Side-chain swaps in a minibinder against a carboxymuconolactone decarboxylase family protein

The target was a bacterial carboxymuconolactone decarboxylase family protein.

Target sequence: MNNRYATHTQALIDAVLNSPGETDPGLRHAVEARSAQLSGRPSQHAGHVPQELVPYLKKVALHAYRTTDNDFEALRGVGYSEDEIFELTLSAALGAGMARLECGLAALKGGQDAASED

Starting binder sequence: SEIDVFKDVAEAARQVIKHEKDPKLKKKYLKKILKIFLKSAKDKELRKAAIELYEKEFGPLLN

Co-folded model of the target and the binder:
Amino acid sequence: MNNRYATHTQALIDAVLNSPGETDPGLRHAVEARSAQLSGRPSQHAGHVPQELVPYLKKVALHAYRTTDNDFEALRGVGYSEDEIFELTLSAALGAGMARLECGLAALKGGQDAASED
Amino acid sequence: SEIDVFKDVAEAARQVIKHEKDPKLKKKYLKKILKIFLKSAKDKELRKAAIELYEKEFGPLLN
């Protein structure tokens, strides 16, 4: 990945997605990819994400402030531990944040013909 | 900017911590997010910004 500050962003990616944890790194990567897709990253071949996570990922990616105790209880009800929920939530936020960063960088680098000053 | 990505991750951490009722888990997750930020923000300026963001979202370190 090559964004404006790739070295620090890669370190964050590694810490969130690749560090040992309660979730498998493969799942964390899939969650990051799906959240990025939801947040505007161009269509890509997304990895498999269990369907029970999709409504939650959408909230985290688009409306994180609207998460509720019921959202967490629903995930615990299907078998996710609190540690797993924490890890997956960070992975989803990373994907959303990266997608927004990538869109901003693409607008600056490739499309200076448009006035994009958001 | 890279700090905006850190902000997105911090906000998500804050939501999980806010809803966590077990004080031991709250403290555990606070320590985890701080460790992630310190490991990721190796540039002196970015590290300072990440710590400031952490304190804005979670309150002073070592309270």
């Amino acid at each position: 990945m090559n964004n404006r500050y790739a070295t620090h962003t890669q370190a964050l990616i590694d810490a969130v997605l690749n560090s040992p944890g309660e979730t498998d790194p493969g799942l964390r990567h899939a969650v990051e990819a799906r959240s990025a897709q939801l947040s505007g990253r161009p269509s890509q071949h997304a990895g498999h994400v269990p369907q029970e996570l999709v409504p939650y990922l959408k909230k985290v990616a688009l409306h994180a402030y609207r998460t509720t105790d019921n959202d967490f209880e629903a995930l615990r009800g299907v078998g996710y531990s609190e540690d797993e929920i924490f890890e997956l939530t960070l992975s989803a936020a990373l994907g959303a944040g990266m997608a927004r960063l990538e869109c901003g960088l693409a607008a600056l680098k490739g499309g200076q013909d448009a006035a994009s000053e958001d | 900017s890279e700090i905006d990505v850190f902000k997105d991750v911090a906000e998500a951490a804050r939501q999980v911590i806010k809803h966590e009722k077990d004080p031991k888990l709250k403290k555990k997750y606070l320590k985890k997010i701080l460790k992630i930020f310190l490991k990721s923000a190796k540039d002196k300026e970015l590290r300072k910004a990440a710590i400031e963001l952490y304190e804005k979202e979670f309150g002073p370190l070592l309270n």

All structures and binding outcomes here were computed, and none was measured in an assay.

The first candidate, D8W in the binder's first helix, was predicted to bind about as strongly as the starting design, which remained the incumbent. The aspartate had rested against target G97 and formed a salt bridge with R100. Tryptophan gave up the bridge but lay across target A96, G97 and R100, so added packing may have offset the lost charge pair.

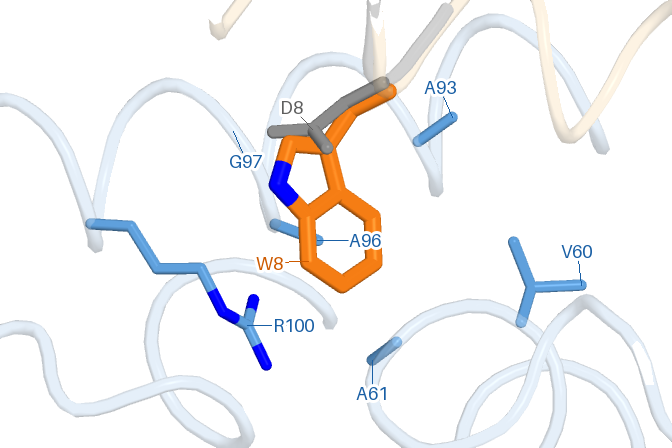
D8W is shown with the old side chain in gray, the new one in orange and target residues, including A96, G97 and R100, in blue. Throughout, dashed lines are the polar contacts of just the one model drawn; a bond that most other predictions lack is treated as absent in the text.

H19L, further along that helix, was classed as neutral for predicted affinity and was set aside. Leucine kept the histidine's contacts with target T68 and F72 but lost its hydrogen bonds to D69 and the T67 backbone. Those bonds apparently added little net benefit, as often happens when polar groups can bond to water instead.

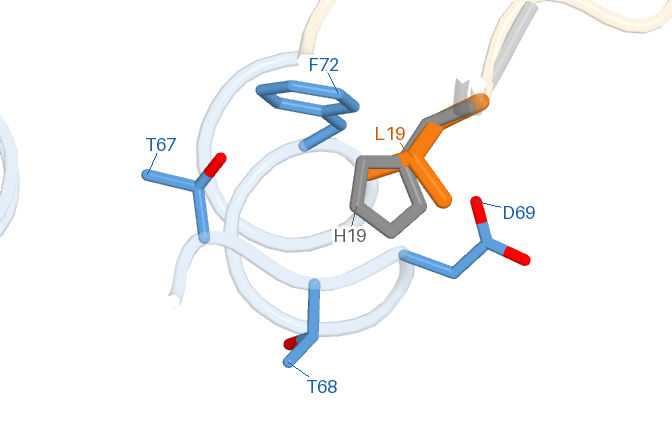
H19L is shown with target T67, T68, D69 and F72.

Under E11I, also in the first helix, predicted affinity went up, and this candidate became the incumbent. Neither side chain made steady contact with the target. Elsewhere, binder V9 gained contact with target A93, while binder E2 lost a hydrogen bond to target T9. These small shifts did not clearly explain the gain.

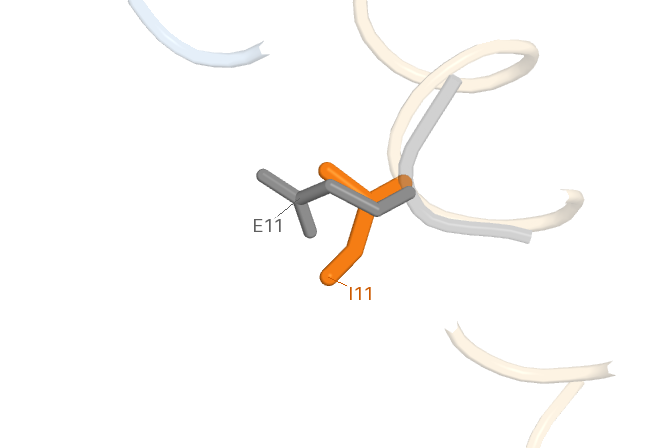
E11I is shown with no target residue near enough to be drawn.

The A12G+H19R candidate seemed in the model to bind about as strongly as the incumbent and was not kept. At binder position 12, glycine only grazed the target, as alanine had. Arginine at 19 stayed against target T68 and F72 and formed a salt bridge with D69. Glycine tends to destabilize helices and might have cancelled a benefit, or both swaps may simply have mattered little.

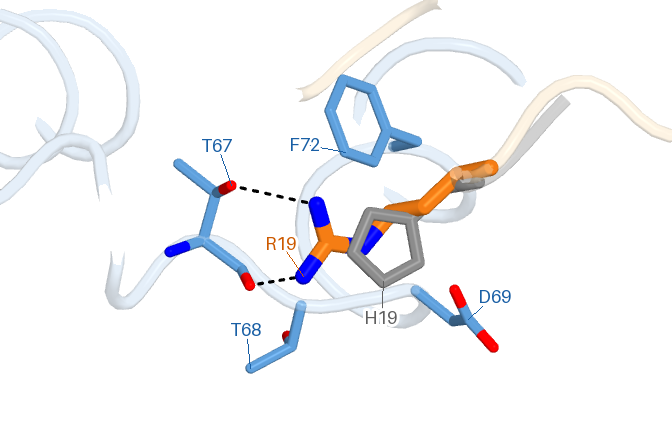
H19R is shown beside target T67, T68, D69 and F72.

A13L+L25F was classed as reducing predicted affinity and was dropped. In the first helix, leucine at 13 reached target T89 and L90 as well as F86, but binder V9 lost contact with target L94. In the second, phenylalanine at 25 gave up the leucine's packing against target E82 and only brushed D83. The larger side chains may have disturbed the fit, though neither could be blamed alone.

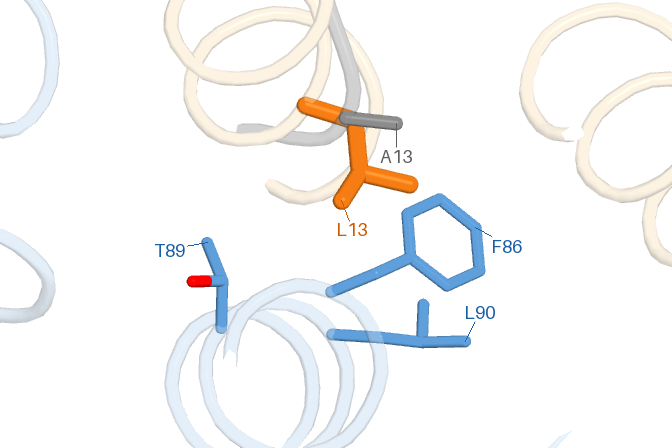
A13L is shown with target F86, T89 and L90.

With L46M, in the third helix, computed affinity rose, and the swap joined E11I in the incumbent. Both side chains lay against target H8. Around that site, binder F6 gained contact with H8, and binder E2 gained hydrogen bonds to target T9 and the H8 backbone. Flexible, unbranched methionine may have let this region settle more snugly.

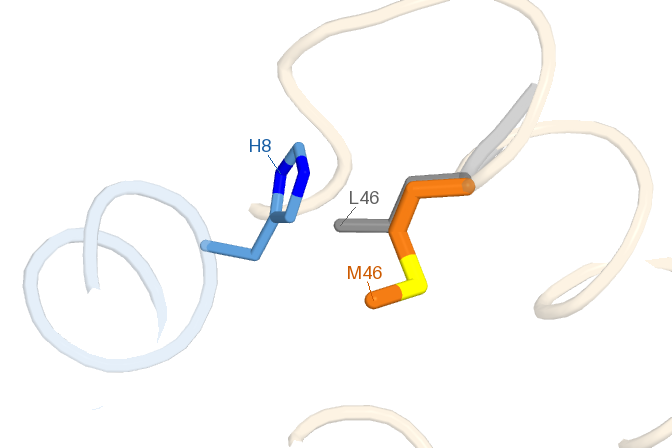
L46M is shown next to target H8.

The F6V+L25H candidate was predicted to bind less strongly than the incumbent and was discarded. Phenylalanine in the first helix had covered target H8 and L12, whereas the smaller valine scarcely reached L12. Histidine at 25 kept only a glancing contact with target E82, and binder E2 lost bonds to the target backbone. Poorer packing at either swapped position could have caused the decline.

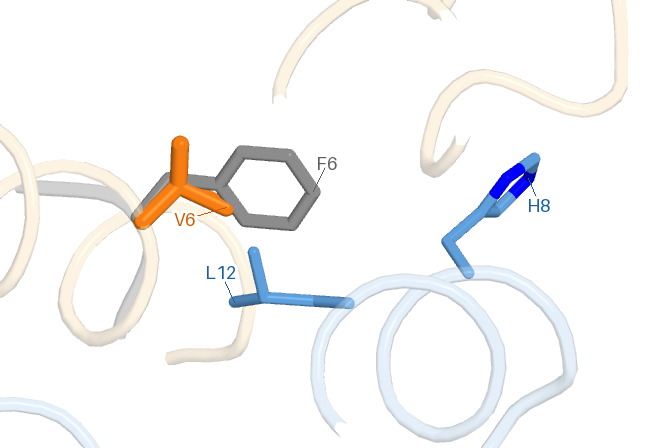
F6V is shown with target H8 and L12.

K21T, in the loop after the first helix, came out as affinity-neutral in the prediction, so the incumbent stood. Lysine had formed a salt bridge with target D69, while threonine made no lasting contact. The bridge was evidently dispensable, perhaps because water competes well for charges on a loop.

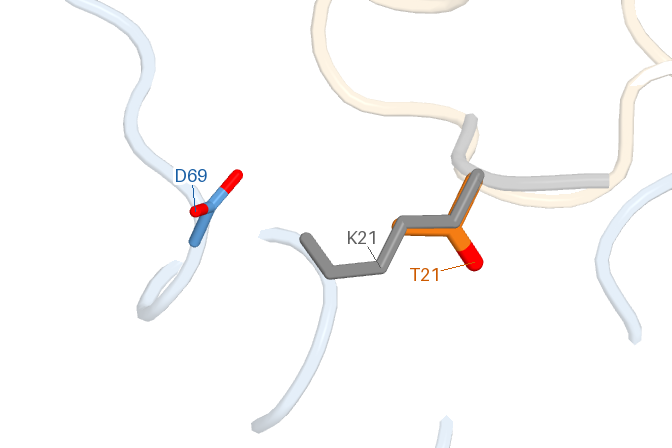
K21T is shown with target D69.

Under S40A+K42Q, modelled affinity went up, and both swaps were carried forward. Alanine at 40, in the second helix, lost the serine's hydrogen bond to the target L12 backbone but stayed against A11 and L12, a nonpolar patch suited to a methyl group. In the following loop, glutamine at 42 kept the lysine's contacts with target T7 and A11 and its backbone hydrogen bond to H8, and added packing against H8. Further away, binder Q15 gained bonds to the target backbone at Y65 and T67. Either swap, or both, could have supplied the gain.

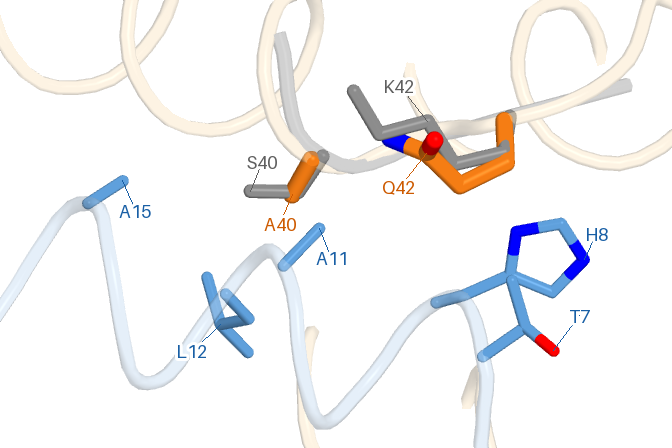
S40A+K42Q is shown with target T7, H8, A11, L12 and A15.

The D8Q+K21R candidate appeared in the model to bind about as well as the new incumbent and was not adopted. Glutamine at 8 still touched target G97 but lost the salt bridge to R100, while arginine at 21 preserved the bridge to target D69. As with D8W, the charge pair with R100 looked replaceable.

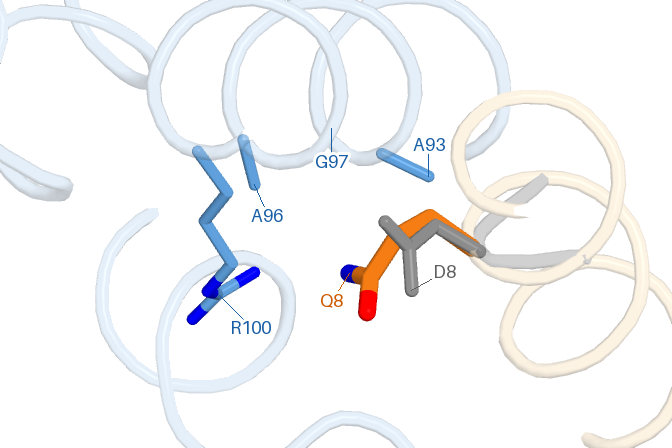
D8Q is shown with target A93, A96, G97 and R100.

D8Q+Y29K was classed as lowering predicted affinity and was rejected. In the second helix, tyrosine had packed against target E82, D83 and F86, with hydrogen bonds to the D83 side chain and the backbone of both acidic residues. Lysine kept only the F86 contact and formed no salt bridge despite its positive charge. Since D8Q had just been tolerated in another pairing, Y29K was the likelier cause.

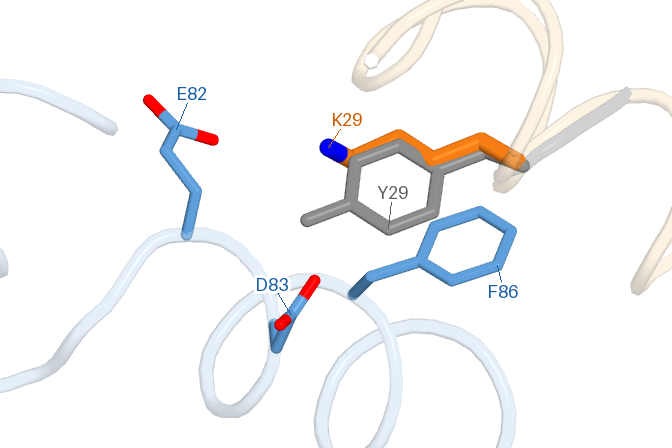
Y29K is shown with target E82, D83 and F86.

With E2Y+D8I, both in the first helix, expected affinity fell, and the incumbent stayed. Glutamate at 2 had hydrogen-bonded to the target backbone at T7, H8 and T9 and to the T9 side chain, at the start of a helix, where exposed amides suit a carboxylate. Tyrosine touched target Y5, T9 and L101 but made none of those bonds. Isoleucine at 8 traded the bridge to target R100 for contact with A93. Given the earlier tolerance at position 8, the lost hydrogen bonds were the more plausible explanation.

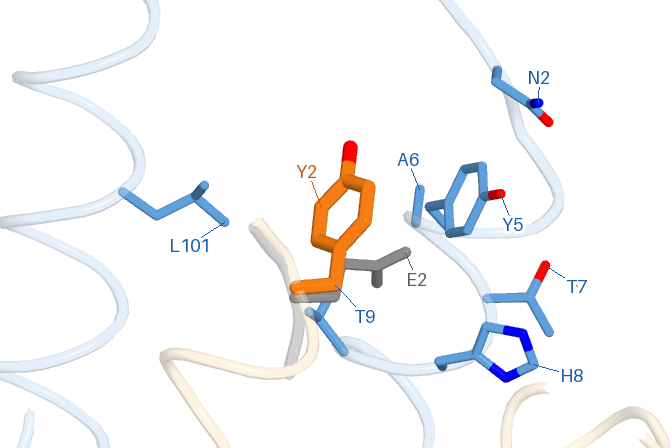
E2Y is shown with target residues including Y5, T7, H8, T9 and L101.

The Y29T candidate was predicted to bind more weakly than the incumbent and was not retained. Threonine touched target F86, but its hydroxyl apparently sat on too short a side chain to reach E82 and D83. Binder Q15 also lost its bonds to the target backbone, and a new salt bridge from binder K32 to target D83 did not make up the difference.

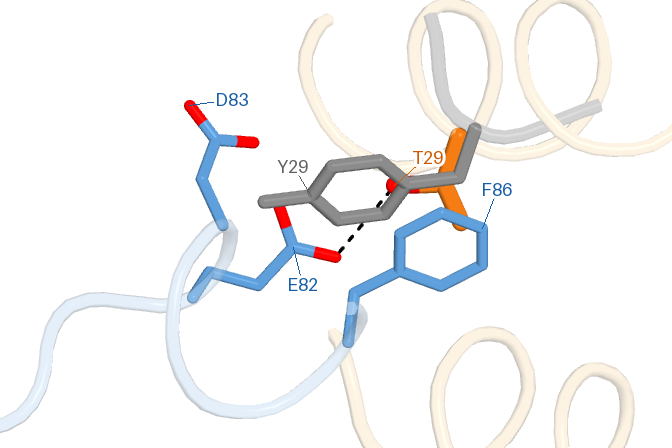
Y29T is shown beside target E82, D83 and F86.

E2S+Y29I was computed to be affinity-reducing and was dropped. Serine at 2 bonded to the backbone of target Y5 in place of the glutamate's network at T7, H8 and T9. Isoleucine at 29 held on to target F86 but lost E82 and D83. Two sets of hydrogen bonds disappeared together, so their costs could not be separated.

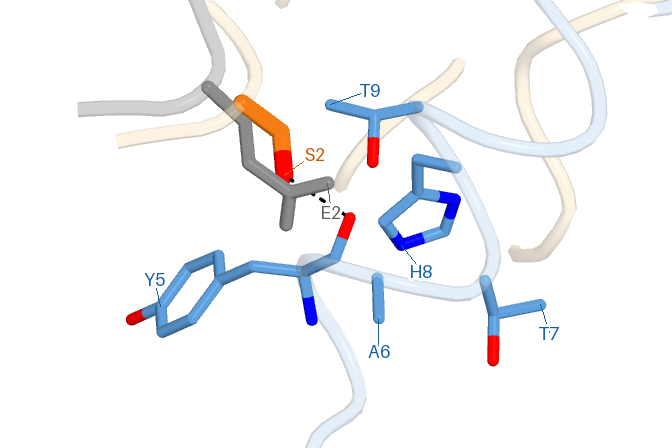
E2S is shown with target Y5, A6, T7, H8 and T9.

Under I11T, predicted affinity held steady, and the incumbent kept its isoleucine. That residue only skimmed target A64, and threonine did little more at A64 and Y65. Because a small polar residue served about as well, the earlier gain from E11I may have come from removing glutamate more than from adding a hydrophobic group.

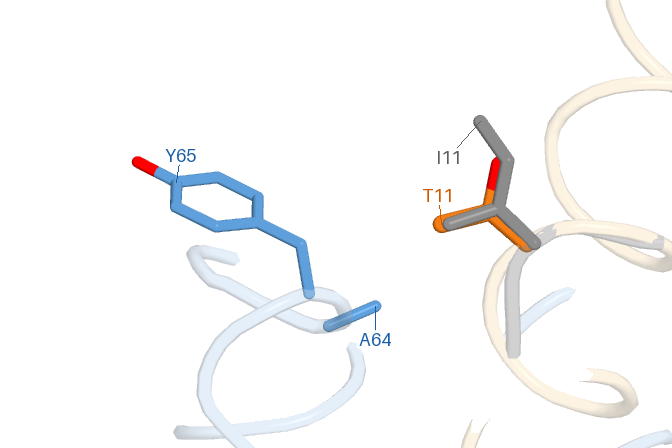
I11T is shown with target A64 and Y65.

Y29I on its own seemed in the model to bind less strongly than the incumbent and was set aside. Isoleucine again met target F86 but made none of the tyrosine's bonds to E82 and D83. Lysine, threonine and isoleucine had now all kept the F86 contact in poorer candidates, suggesting that the site favored tyrosine's combination of a ring and a far-reaching hydroxyl.

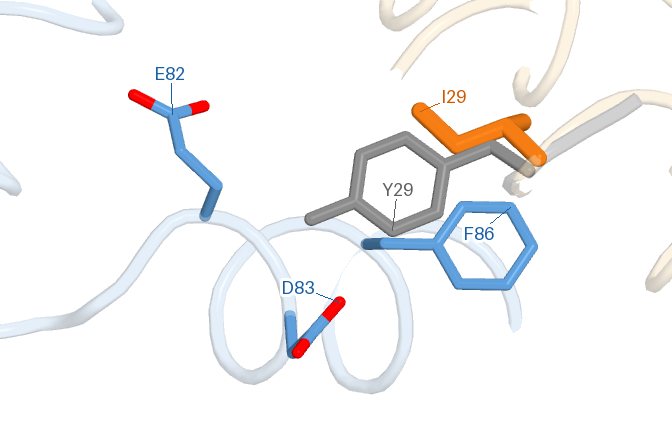
Y29I is shown with target E82, D83 and F86.

The best design overall carried E11I+S40A+K42Q+L46M. It ranked far above the start in predicted binding, and its interface was modelled with confidence.

Final binder sequence: SEIDVFKDVAIAARQVIKHEKDPKLKKKYLKKILKIFLKAAQDKEMRKAAIELYEKEFGPLLN

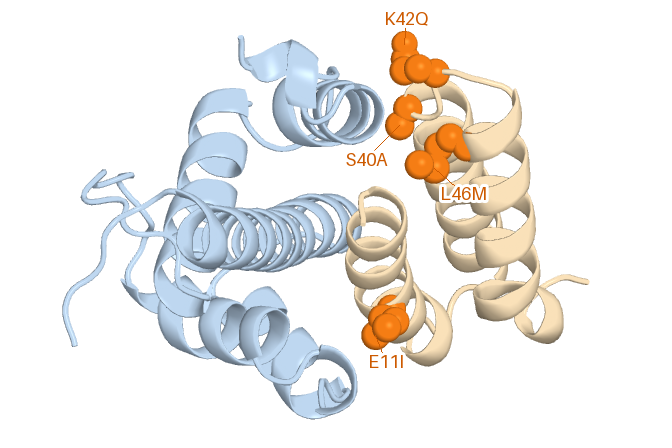
The whole final complex is shown with the target in pale blue, the binder in pale orange and the side chains changed by E11I+S40A+K42Q+L46M as orange spheres.

Taken together, the predictions favored a binder with two hydrogen-bonding anchors and close packing between them. The best supported was tyrosine at binder position 29, against target E82, D83 and F86. The other was glutamate at binder position 2, facing the target backbone from T7 to T9, although it was only ever replaced alongside another swap. Around target H8, A11 and L12, the preferred binder had methionine at 46, alanine at 40 paired with glutamine at 42, and probably phenylalanine at 6. Binder V5, V9 and V16 covered nonpolar target residues such as L101, L94 and F72, but were never varied.

Binder positions 8, 19 and 21 accepted quite different side chains, and their salt bridges brought no clear predicted advantage, while position 11 did well with isoleucine or threonine. The predictions argued against glutamate at 11, against the paired swaps that replaced binder L25 while enlarging A13 or shrinking F6, and above all against side chains that gave up the anchors' hydrogen bonds.